Student: Which surface of the target, the head-to-tail stopper, does this 84-residue minibinder cover?

The target sequence is: MTFPAPHVVGHHVFTGVGEDELGNDVETWAEPVDVNVIAWYASMLESLAGHTSRVESDIDLLIPPDSAISIHDKIILPGFEKPFRVMAIEDCCHGFHQWQPGNVAKLKQVTG

The starting binder is: SEREKIKKALRILSKAVEKSGGQFSEDKLIEAVREWMKTKEEGLIVVEMLREMYKNLKRYMSKKARKELEEVIDELERYYNALQ

Here is the predicted structure of the unmutated complex.
Amino acid sequence: MTFPAPHVVGHHVFTGVGEDELGNDVETWAEPVDVNVIAWYASMLESLAGHTSRVESDIDLLIPPDSAISIHDKIILPGFEKPFRVMAIEDCCHGFHQWQPGNVAKLKQVTG
Amino acid sequence: SEREKIKKALRILSKAVEKSGGQFSEDKLIEAVREWMKTKEEGLIVVEMLREMYKNLKRYMSKKARKELEEVIDELERYYNALQ
């Protein structure tokens, strides 16, 4: 069973590490493509995470189980000017019970 | 009915999602969940989903909305725990 994924977001696939003109390591991403997602909303506050601490994030993004969204990718959400980075991919039940309809991408807004 | 309880829960959650800057289609989710709540195991998975969303979104809810949602989730859990 799968949730419907009616909402479109921008998806920048992480392509690896290159170098700038000074030889410094620089992370790179592909140009964004549209992908369908289930929903997004605010992540639980860090102070409420308890002993089973989740990865720190601003937004939980619910994605289909076959989504190509992966750790280190960037996501463009409607209504936000700055992109988000995928910090983790978790099942929607925090590993206690397998939630078959999808996964949760933990998003942290980039500052730069 | 259990379906009406789910609709109420998702309606409260939808308002909180909007306040948090998120996006959520309550109508499409209600339709999907209807098919999943036939067995004890499926119903309890949905209850867990509602509790996790509540943890994320409670700070965007009034005290009245929090109490209403908690009561609905508890009623659903009792119903599904009682199934064979």
């Amino acid at each position: 069973m799968t949730f419907p994924a009616p909402h479109v977001v921008g998806h920048h696939v992480f392509t690896g590490v290159g170098e700038d003109e000074l030889g410094n390591d620089v992370e790179t991403w592909a140009e964004p493509v549209d992908v369908n997602v289930i929903a997004w909303y605010a992540s639980m506050l860090e102070s409420l995470a308890g002993h089973t601490s989740r990865v720190e994030s601003d937004i939980d993004l619910l994605i289909p189980p076959d989504s190509a969204i992966s750790i280190h990718d960037k996501i463009i959400l409607p209504g936000f000017e700055k992109p988000f980075r995928v910090m983790a991919i978790e099942d929607c039940c925090h590993g206690f019970h397998q939630w078959q309809p999808g996964n949760v991408a933990k998003l942290k807004q980039v500052t730069g | 009915s259990e379906r009406e309880k789910i609709k109420k829960a998702l309606r409260i959650l939808s308002k909180a999602v909007e306040k948090s800057g998120g996006q959520f289609s309550e109508d499409k989710l209600i339709e999907a969940v209807r098919e999943w709540m036939k067995t004890k195991e499926e119903g309890l998975i949905v209850v867990e989903m509602l509790r996790e969303m509540y943890k994320n979104l409670k700070r965007y809810m009034s005290k009245k909305a929090r109490k209403e949602l908690e009561e609905v989730i508890d009623e659903l859990e009792r119903y599904y725990n009682a199934l064979q």

Tutor: It covers the target's N-terminal segment, the strand and loop from Trp40 to Leu45, and a loop around Cys93 and Trp99. Every structure and outcome here is computed, with nothing measured in a lab.

Student: The first round is Asn56Met, in binder helix 3. Asn56 lies against target Tyr41 and hydrogen-bonds to Asp60 and the Ala42 backbone. Does the change weaken predicted binding?

Tutor: Yes, greatly, and the binder has no reliable placement. Methionine cannot reproduce the amide's hydrogen bonds, which probably anchor this helix. The start remains the working design.

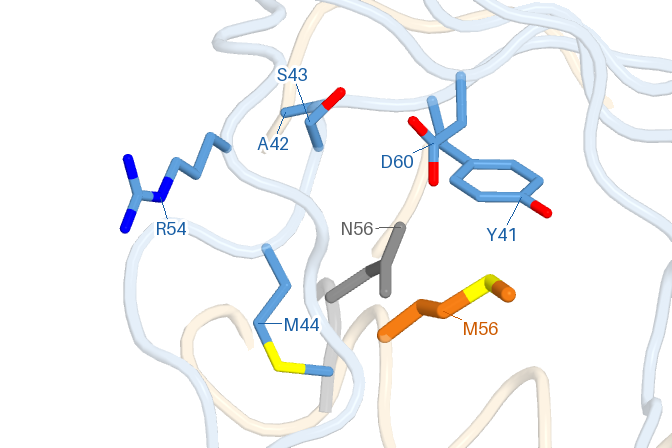
Asn56Met, with the old side chain gray, the new one orange, and target residues including Tyr41, Ala42 and Asp60 blue. Dashes in these pictures mark polar contacts in a single prediction; only those that persist from model to model count as bonds in the text.

Student: Next come Gly22Ile and Lys55Leu. Gly22, in a binder loop, grazes target Trp40 and Tyr41, while Lys55 in helix 3 rests on target Met44. Gain, loss or no change?

Tutor: A large predicted loss, with no convincing complex, so both are dropped. Isoleucine may crowd the loop, but this pair cannot separate the two effects.

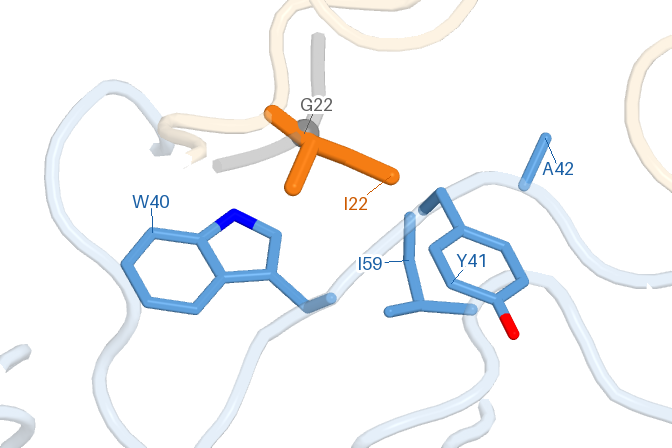
Gly22Ile overlaid on the earlier pose, near target Trp40, Tyr41 and Ala42.

Student: Leu29 in binder helix 2 touches target Phe3. Is Leu29Phe favourable?

Tutor: Yes, it is predicted to be, and it enters the working design. Phe29 still meets Phe3, perhaps fitting better as ring against ring. Binder Phe24 gains contact with target Ala39, and target Trp99 now meets binder Trp36 instead of Met49.

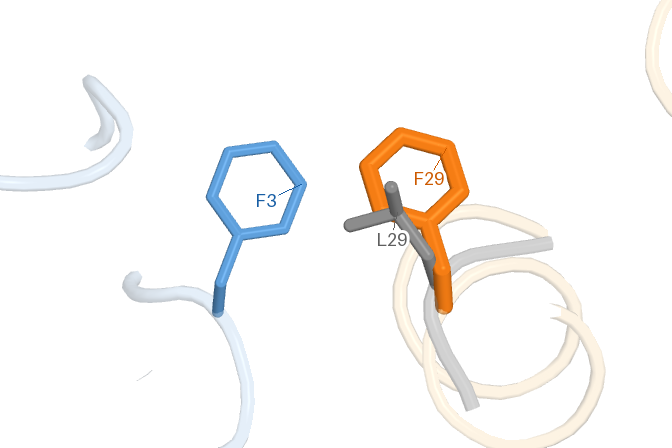
Leu29Phe beside target Phe3.

Student: Should Gly22Ala be avoided, at the glycine that skims target Trp40 and Tyr41?

Tutor: Yes, predicted binding drops sharply and the docking becomes uncertain, so glycine stays. Since one methyl group is enough, the loop probably lacks room or needs a backbone shape that only glycine adopts easily.

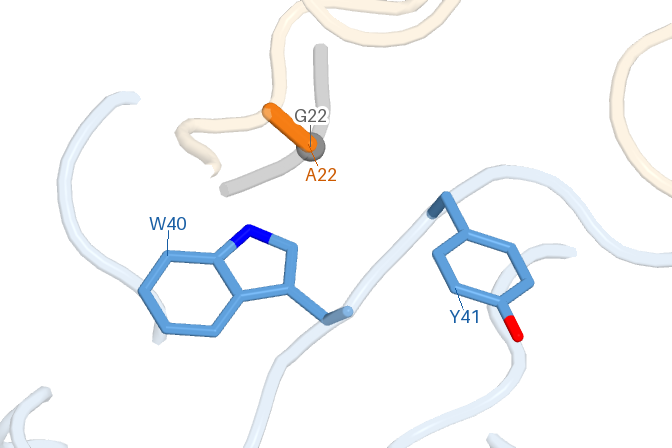
Gly22Ala overlaid on the earlier pose, near target Trp40 and Tyr41.

Student: Binder Tyr60, in the loop after helix 3, leans on target Ala42. Does Tyr60Met make a weaker binder?

Tutor: Yes, weaker in the prediction, so tyrosine stays. Met60 finds no lasting contact, binder Met53 leaves target Tyr41, and binder Asn56 loses both hydrogen bonds. The ring may brace this whole stretch against the target.

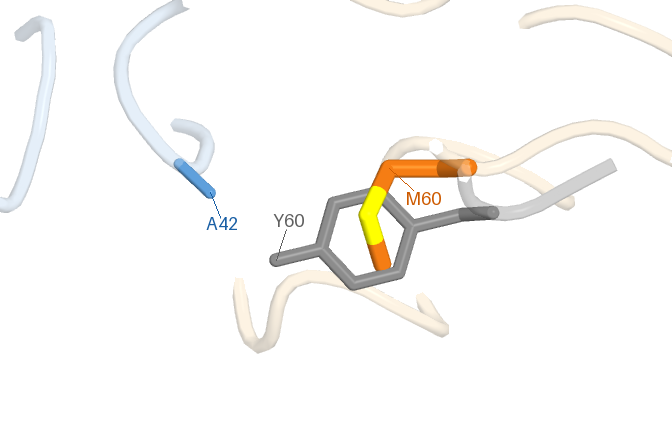
Tyr60Met beside target Ala42.

Student: Ile45 in binder helix 3 contacts target Trp99. Gain, loss or no change from Ile45Glu?

Tutor: Essentially no predicted change, and the working design keeps isoleucine. Glu45 lies against target His97 and hydrogen-bonds to it, which may offset the lost hydrophobic contact.

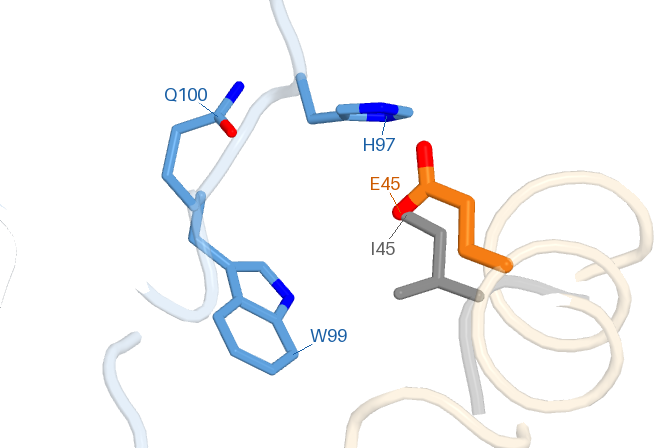
Ile45Glu with target His97, Trp99 and Gln100.

Student: Gly22Ser comes with Lys28Tyr. The glycine brushes target Trp40 and Tyr41, and Lys28 in helix 2 now only just reaches target Pro4 and Pro6. Is the pair favourable?

Tutor: No, it is computed to be very unfavourable, with no dependable pose, and is discarded. Given the alanine result, losing Gly22 could explain everything, so Tyr28 cannot be judged.

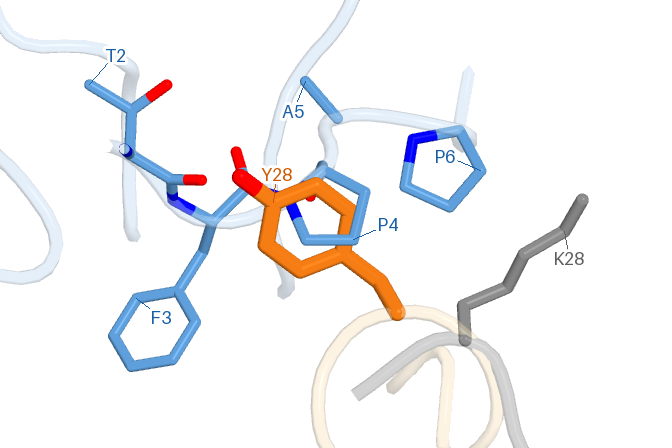
Lys28Tyr overlaid on the earlier pose, near target Phe3, Pro4 and Pro6.

Student: Trp36 in binder helix 2 spans target Met1, Thr2, Phe3 and Trp99. Should Trp36Glu be avoided?

Tutor: Yes, expected binding falls steeply and no clear arrangement emerges. A small, charged side chain is probably a poor substitute for a broad ring on this largely nonpolar patch. Trp36 stays.

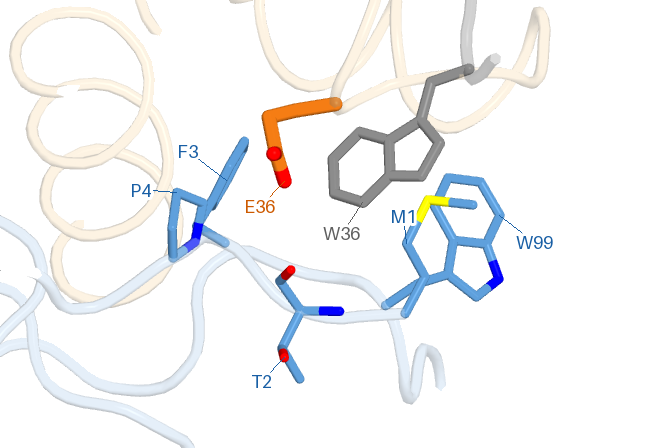
Trp36Glu overlaid on the earlier pose, near target Met1, Phe3 and Trp99.

Student: Binder Gln23, in the loop, touches target His7 and Trp40, and its backbone hydrogen-bonds to that of Trp40. Glu42 in helix 3 grazes target Met1. Do Gln23Met and Glu42Ile together weaken the binder?

Tutor: Yes, it is modelled as much weaker, without a trustworthy placement, so neither is kept. Both swap polar side chains for greasy ones, but the contacts don't reveal which does the harm.

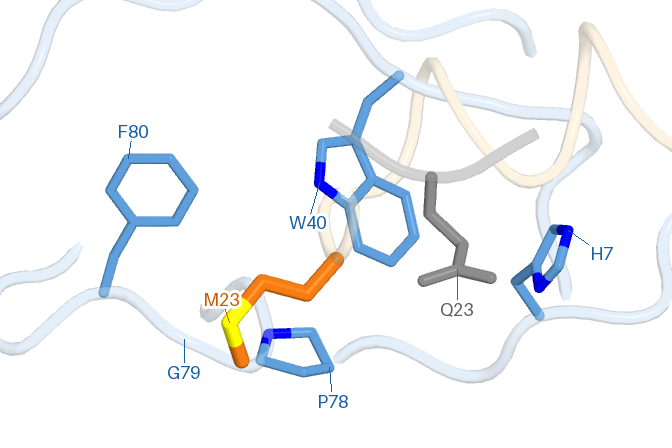
Gln23Met overlaid on the earlier pose, near target His7, Trp40 and Phe80.

Student: Leu57 in binder helix 3 sits against target Tyr41. Gain, loss or no change from Leu57Gly?

Tutor: A large predicted loss, leaving the pose unresolved, so leucine stays. Glycine removes the side chain that meets Tyr41 and may also loosen the helix.

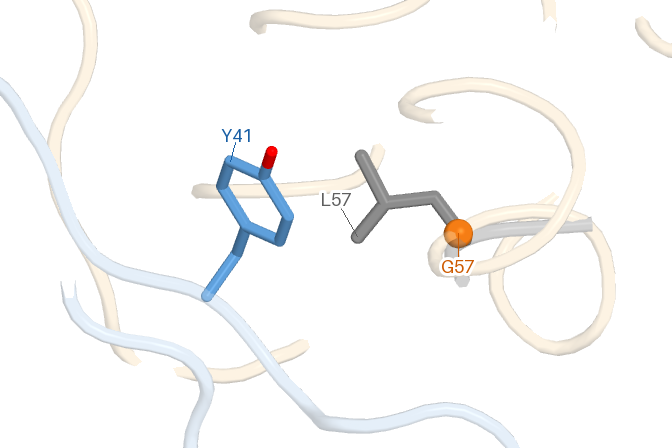
Leu57Gly overlaid on the earlier pose, near target Tyr41.

Student: Ser20 in binder helix 1 touches target Ala42 and hydrogen-bonds to its backbone. Is Ser20Ile favourable?

Tutor: No, strongly unfavourable by prediction, with no credible docking. Isoleucine lacks the hydroxyl and probably pushes bulk against a backbone that needs a polar partner. Serine stays.

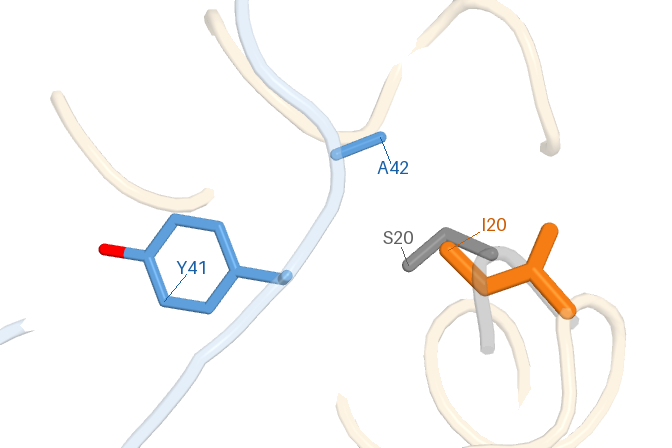
Ser20Ile overlaid on the earlier pose, near target Tyr41 and Ala42.

Student: Ala32 in binder helix 2 contacts target Pro4. Should Ala32Phe be avoided?

Tutor: No, it boosts predicted binding and joins the working design. The ring reaches target Met1, Thr2, Phe3 and Pro4, apparently filling space that alanine leaves open. Binder Phe29 adds target Pro4, binder Ile45 adds target Phe3, and the binder's Ser25 backbone hydrogen-bonds to target His7. In exchange, binder Gly21 loses a backbone hydrogen bond to target Trp40, and binder Trp36 leaves target Trp99.

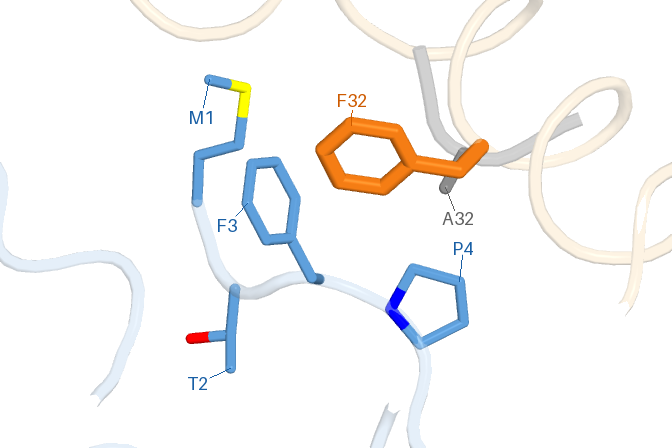
Ala32Phe with target Met1, Thr2, Phe3 and Pro4.

Student: Binder Gly22 lightly touches target Trp40 and Tyr41, and binder Phe29 rests on target Phe3 and Pro4. Gain, loss or no change from Gly22Leu with Phe29Tyr?

Tutor: A large computed loss, with no well-defined complex, so both are dropped. Replacing Gly22 is again the likely cause, which leaves the effect of tyrosine's hydroxyl unknown.

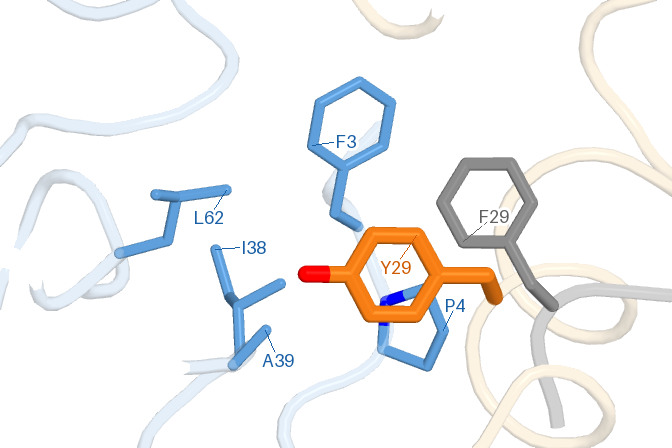
Phe29Tyr overlaid on the earlier pose, near target Phe3, Pro4 and Ile38.

Student: The next round pairs Gln23Gly with Phe29Leu. The glutamine meets target His7 and Trp40, and the phenylalanine meets target Phe3 and Pro4. Is that favourable?

Tutor: No, the prediction is far worse, and the working design stands. Gly23 keeps only the backbone hydrogen bond to Trp40, Leu29 holds Pro4 but not Phe3, and binder Phe24 leaves target Ala39. Undoing the earlier gain at position 29 plausibly contributes, though neither change is isolated here.

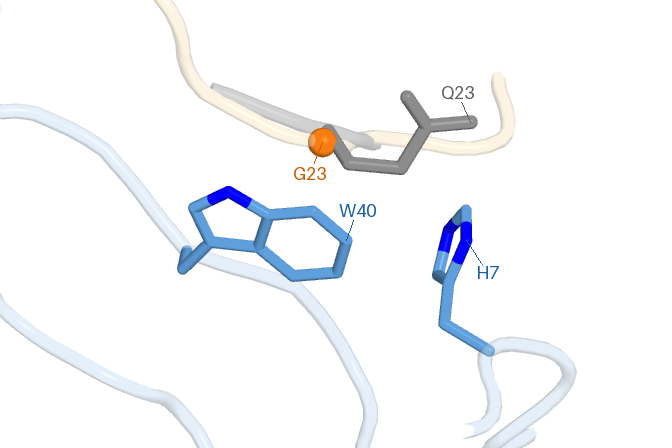
Gln23Gly beside target His7 and Trp40.

Student: Does Gln23Phe alone, at that same contact with target His7 and Trp40, make a weaker binder?

Tutor: Yes, much weaker as modelled, and its position is uncertain, so it isn't kept. A rigid ring may be too bulky to let the loop's backbone pair with Trp40.

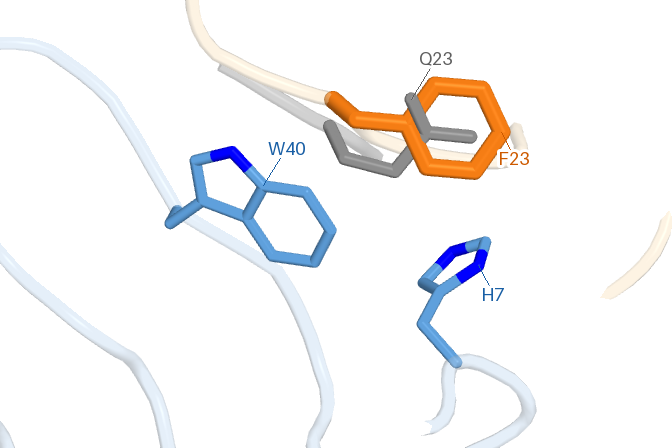
Gln23Phe beside target His7 and Trp40.

Student: Binder Ile45 now touches target Met1, Phe3, Phe96, Trp99 and Pro101. Binder Arg59, in a loop, lies on target Leu45 and hydrogen-bonds to the Ser43 backbone. Gain, loss or no change from Ile45Ser with Arg59His?

Tutor: A predicted loss, so neither carries forward. Ser45 retains only Trp99, while His59 loses the hydrogen bond and hardly reaches Leu45, although binder Asn56 gains target Met44. Either shortened side chain could be responsible.

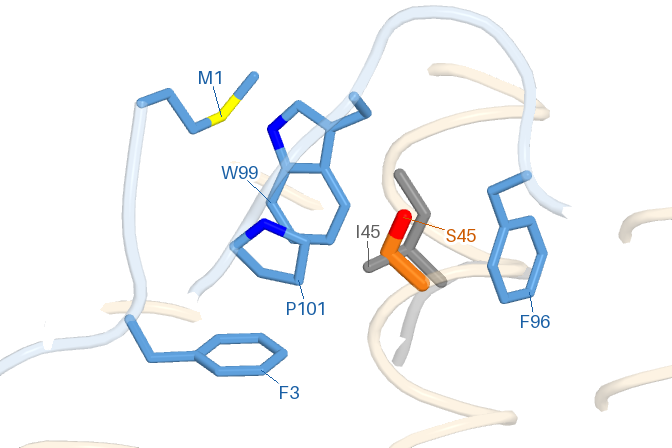
Ile45Ser with target Met1, Phe3, Phe96, Trp99 and Pro101.

Student: Binder Gln23 sits against target His7 and Trp40, and Ser25 in the same loop hydrogen-bonds to His7 through its backbone. Should Gln23Leu with Ser25Leu be avoided?

Tutor: Yes, expected binding drops heavily, with no reliable pose, and both are discarded. Two leucines may distort a loop that binds through its backbone, though their separate effects are unknown.

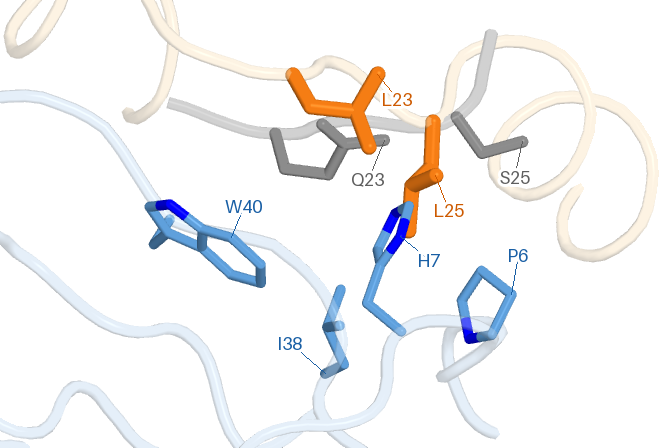
Gln23Leu and Ser25Leu overlaid on the earlier pose, near target Pro6, His7, Ile38 and Trp40.

Student: Now Gln23Gly comes with Met49Leu. The glutamine contacts target His7 and Trp40, and Met49 in helix 3 contacts target Phe3. Is this binder weaker?

Tutor: Not weaker; it is predicted to be stronger, in fact, and both changes are kept. Gly23 preserves the backbone hydrogen bond to Trp40, Leu49 touches target Cys93 as well as Phe3, and binder Phe29 reaches target Ile38. Leucine may fit more snugly, or glycine may let the loop settle, so the credit belongs to the pair. Evidently the glutamine side chain is dispensable in this setting.

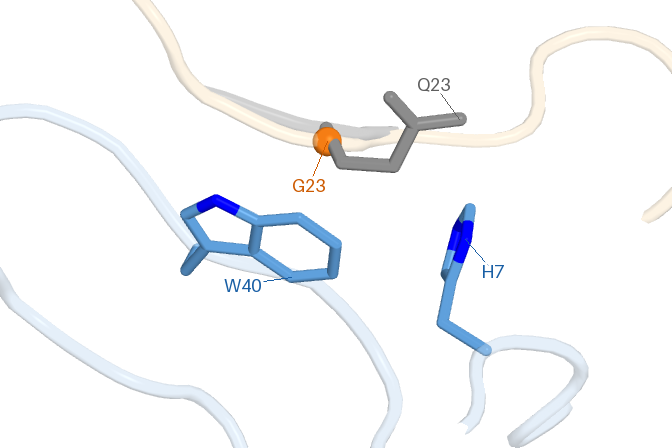
Gln23Gly with target His7 and Trp40.

Student: Which design ranks highest overall?

Tutor: The one carrying Gln23Gly, Leu29Phe, Ala32Phe and Met49Leu. It is predicted to bind far better than the start, with a confidently modelled interface.

Its sequence is: SEREKIKKALRILSKAVEKSGGGFSEDKFIEFVREWMKTKEEGLIVVELLREMYKNLKRYMSKKARKELEEVIDELERYYNALQ

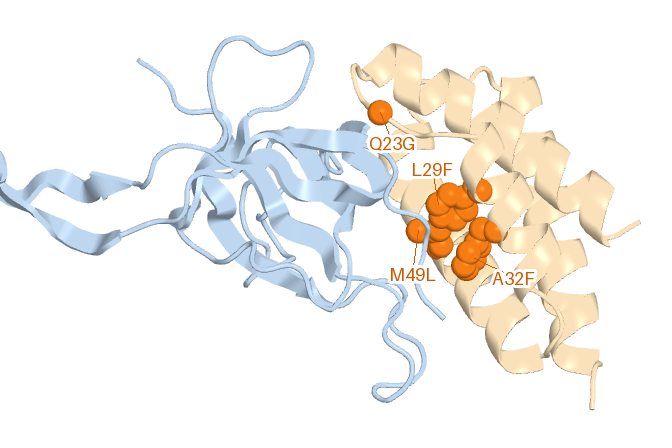
The final complex, with the target pale blue, the binder pale orange, and side chains that differ from the start as orange spheres.

Student: What does this target want from a binder?

Tutor: The predictions favour broad hydrophobic cover of the target's N-terminal segment, with aromatic rings at binder positions 29, 32 and 36. Nearby, binder Leu49 bridges target Phe3 and Cys93, and binder Ile45 meets target Trp99 and Pro101, though glutamate there is neutral in an earlier design.

Around target Tyr41 and Ala42, they favour nonpolar packing from binder Val17, Met53, Leu57 and the Tyr60 ring. Binder Ser20, Asn56 and Arg59 supply polar groups for the target's backbone, with Asn56 also reaching target Asp60. The binder loop beside target Trp40 does best with glycine at 22 and a backbone hydrogen bond from 23, which either glutamine or glycine can provide.

They argue against replacing Gly22, putting large hydrophobic residues at 23, trading the hydrogen bonds of Ser20 or Asn56 for greasy side chains, and giving up the packing of Trp36, Leu57 or Tyr60.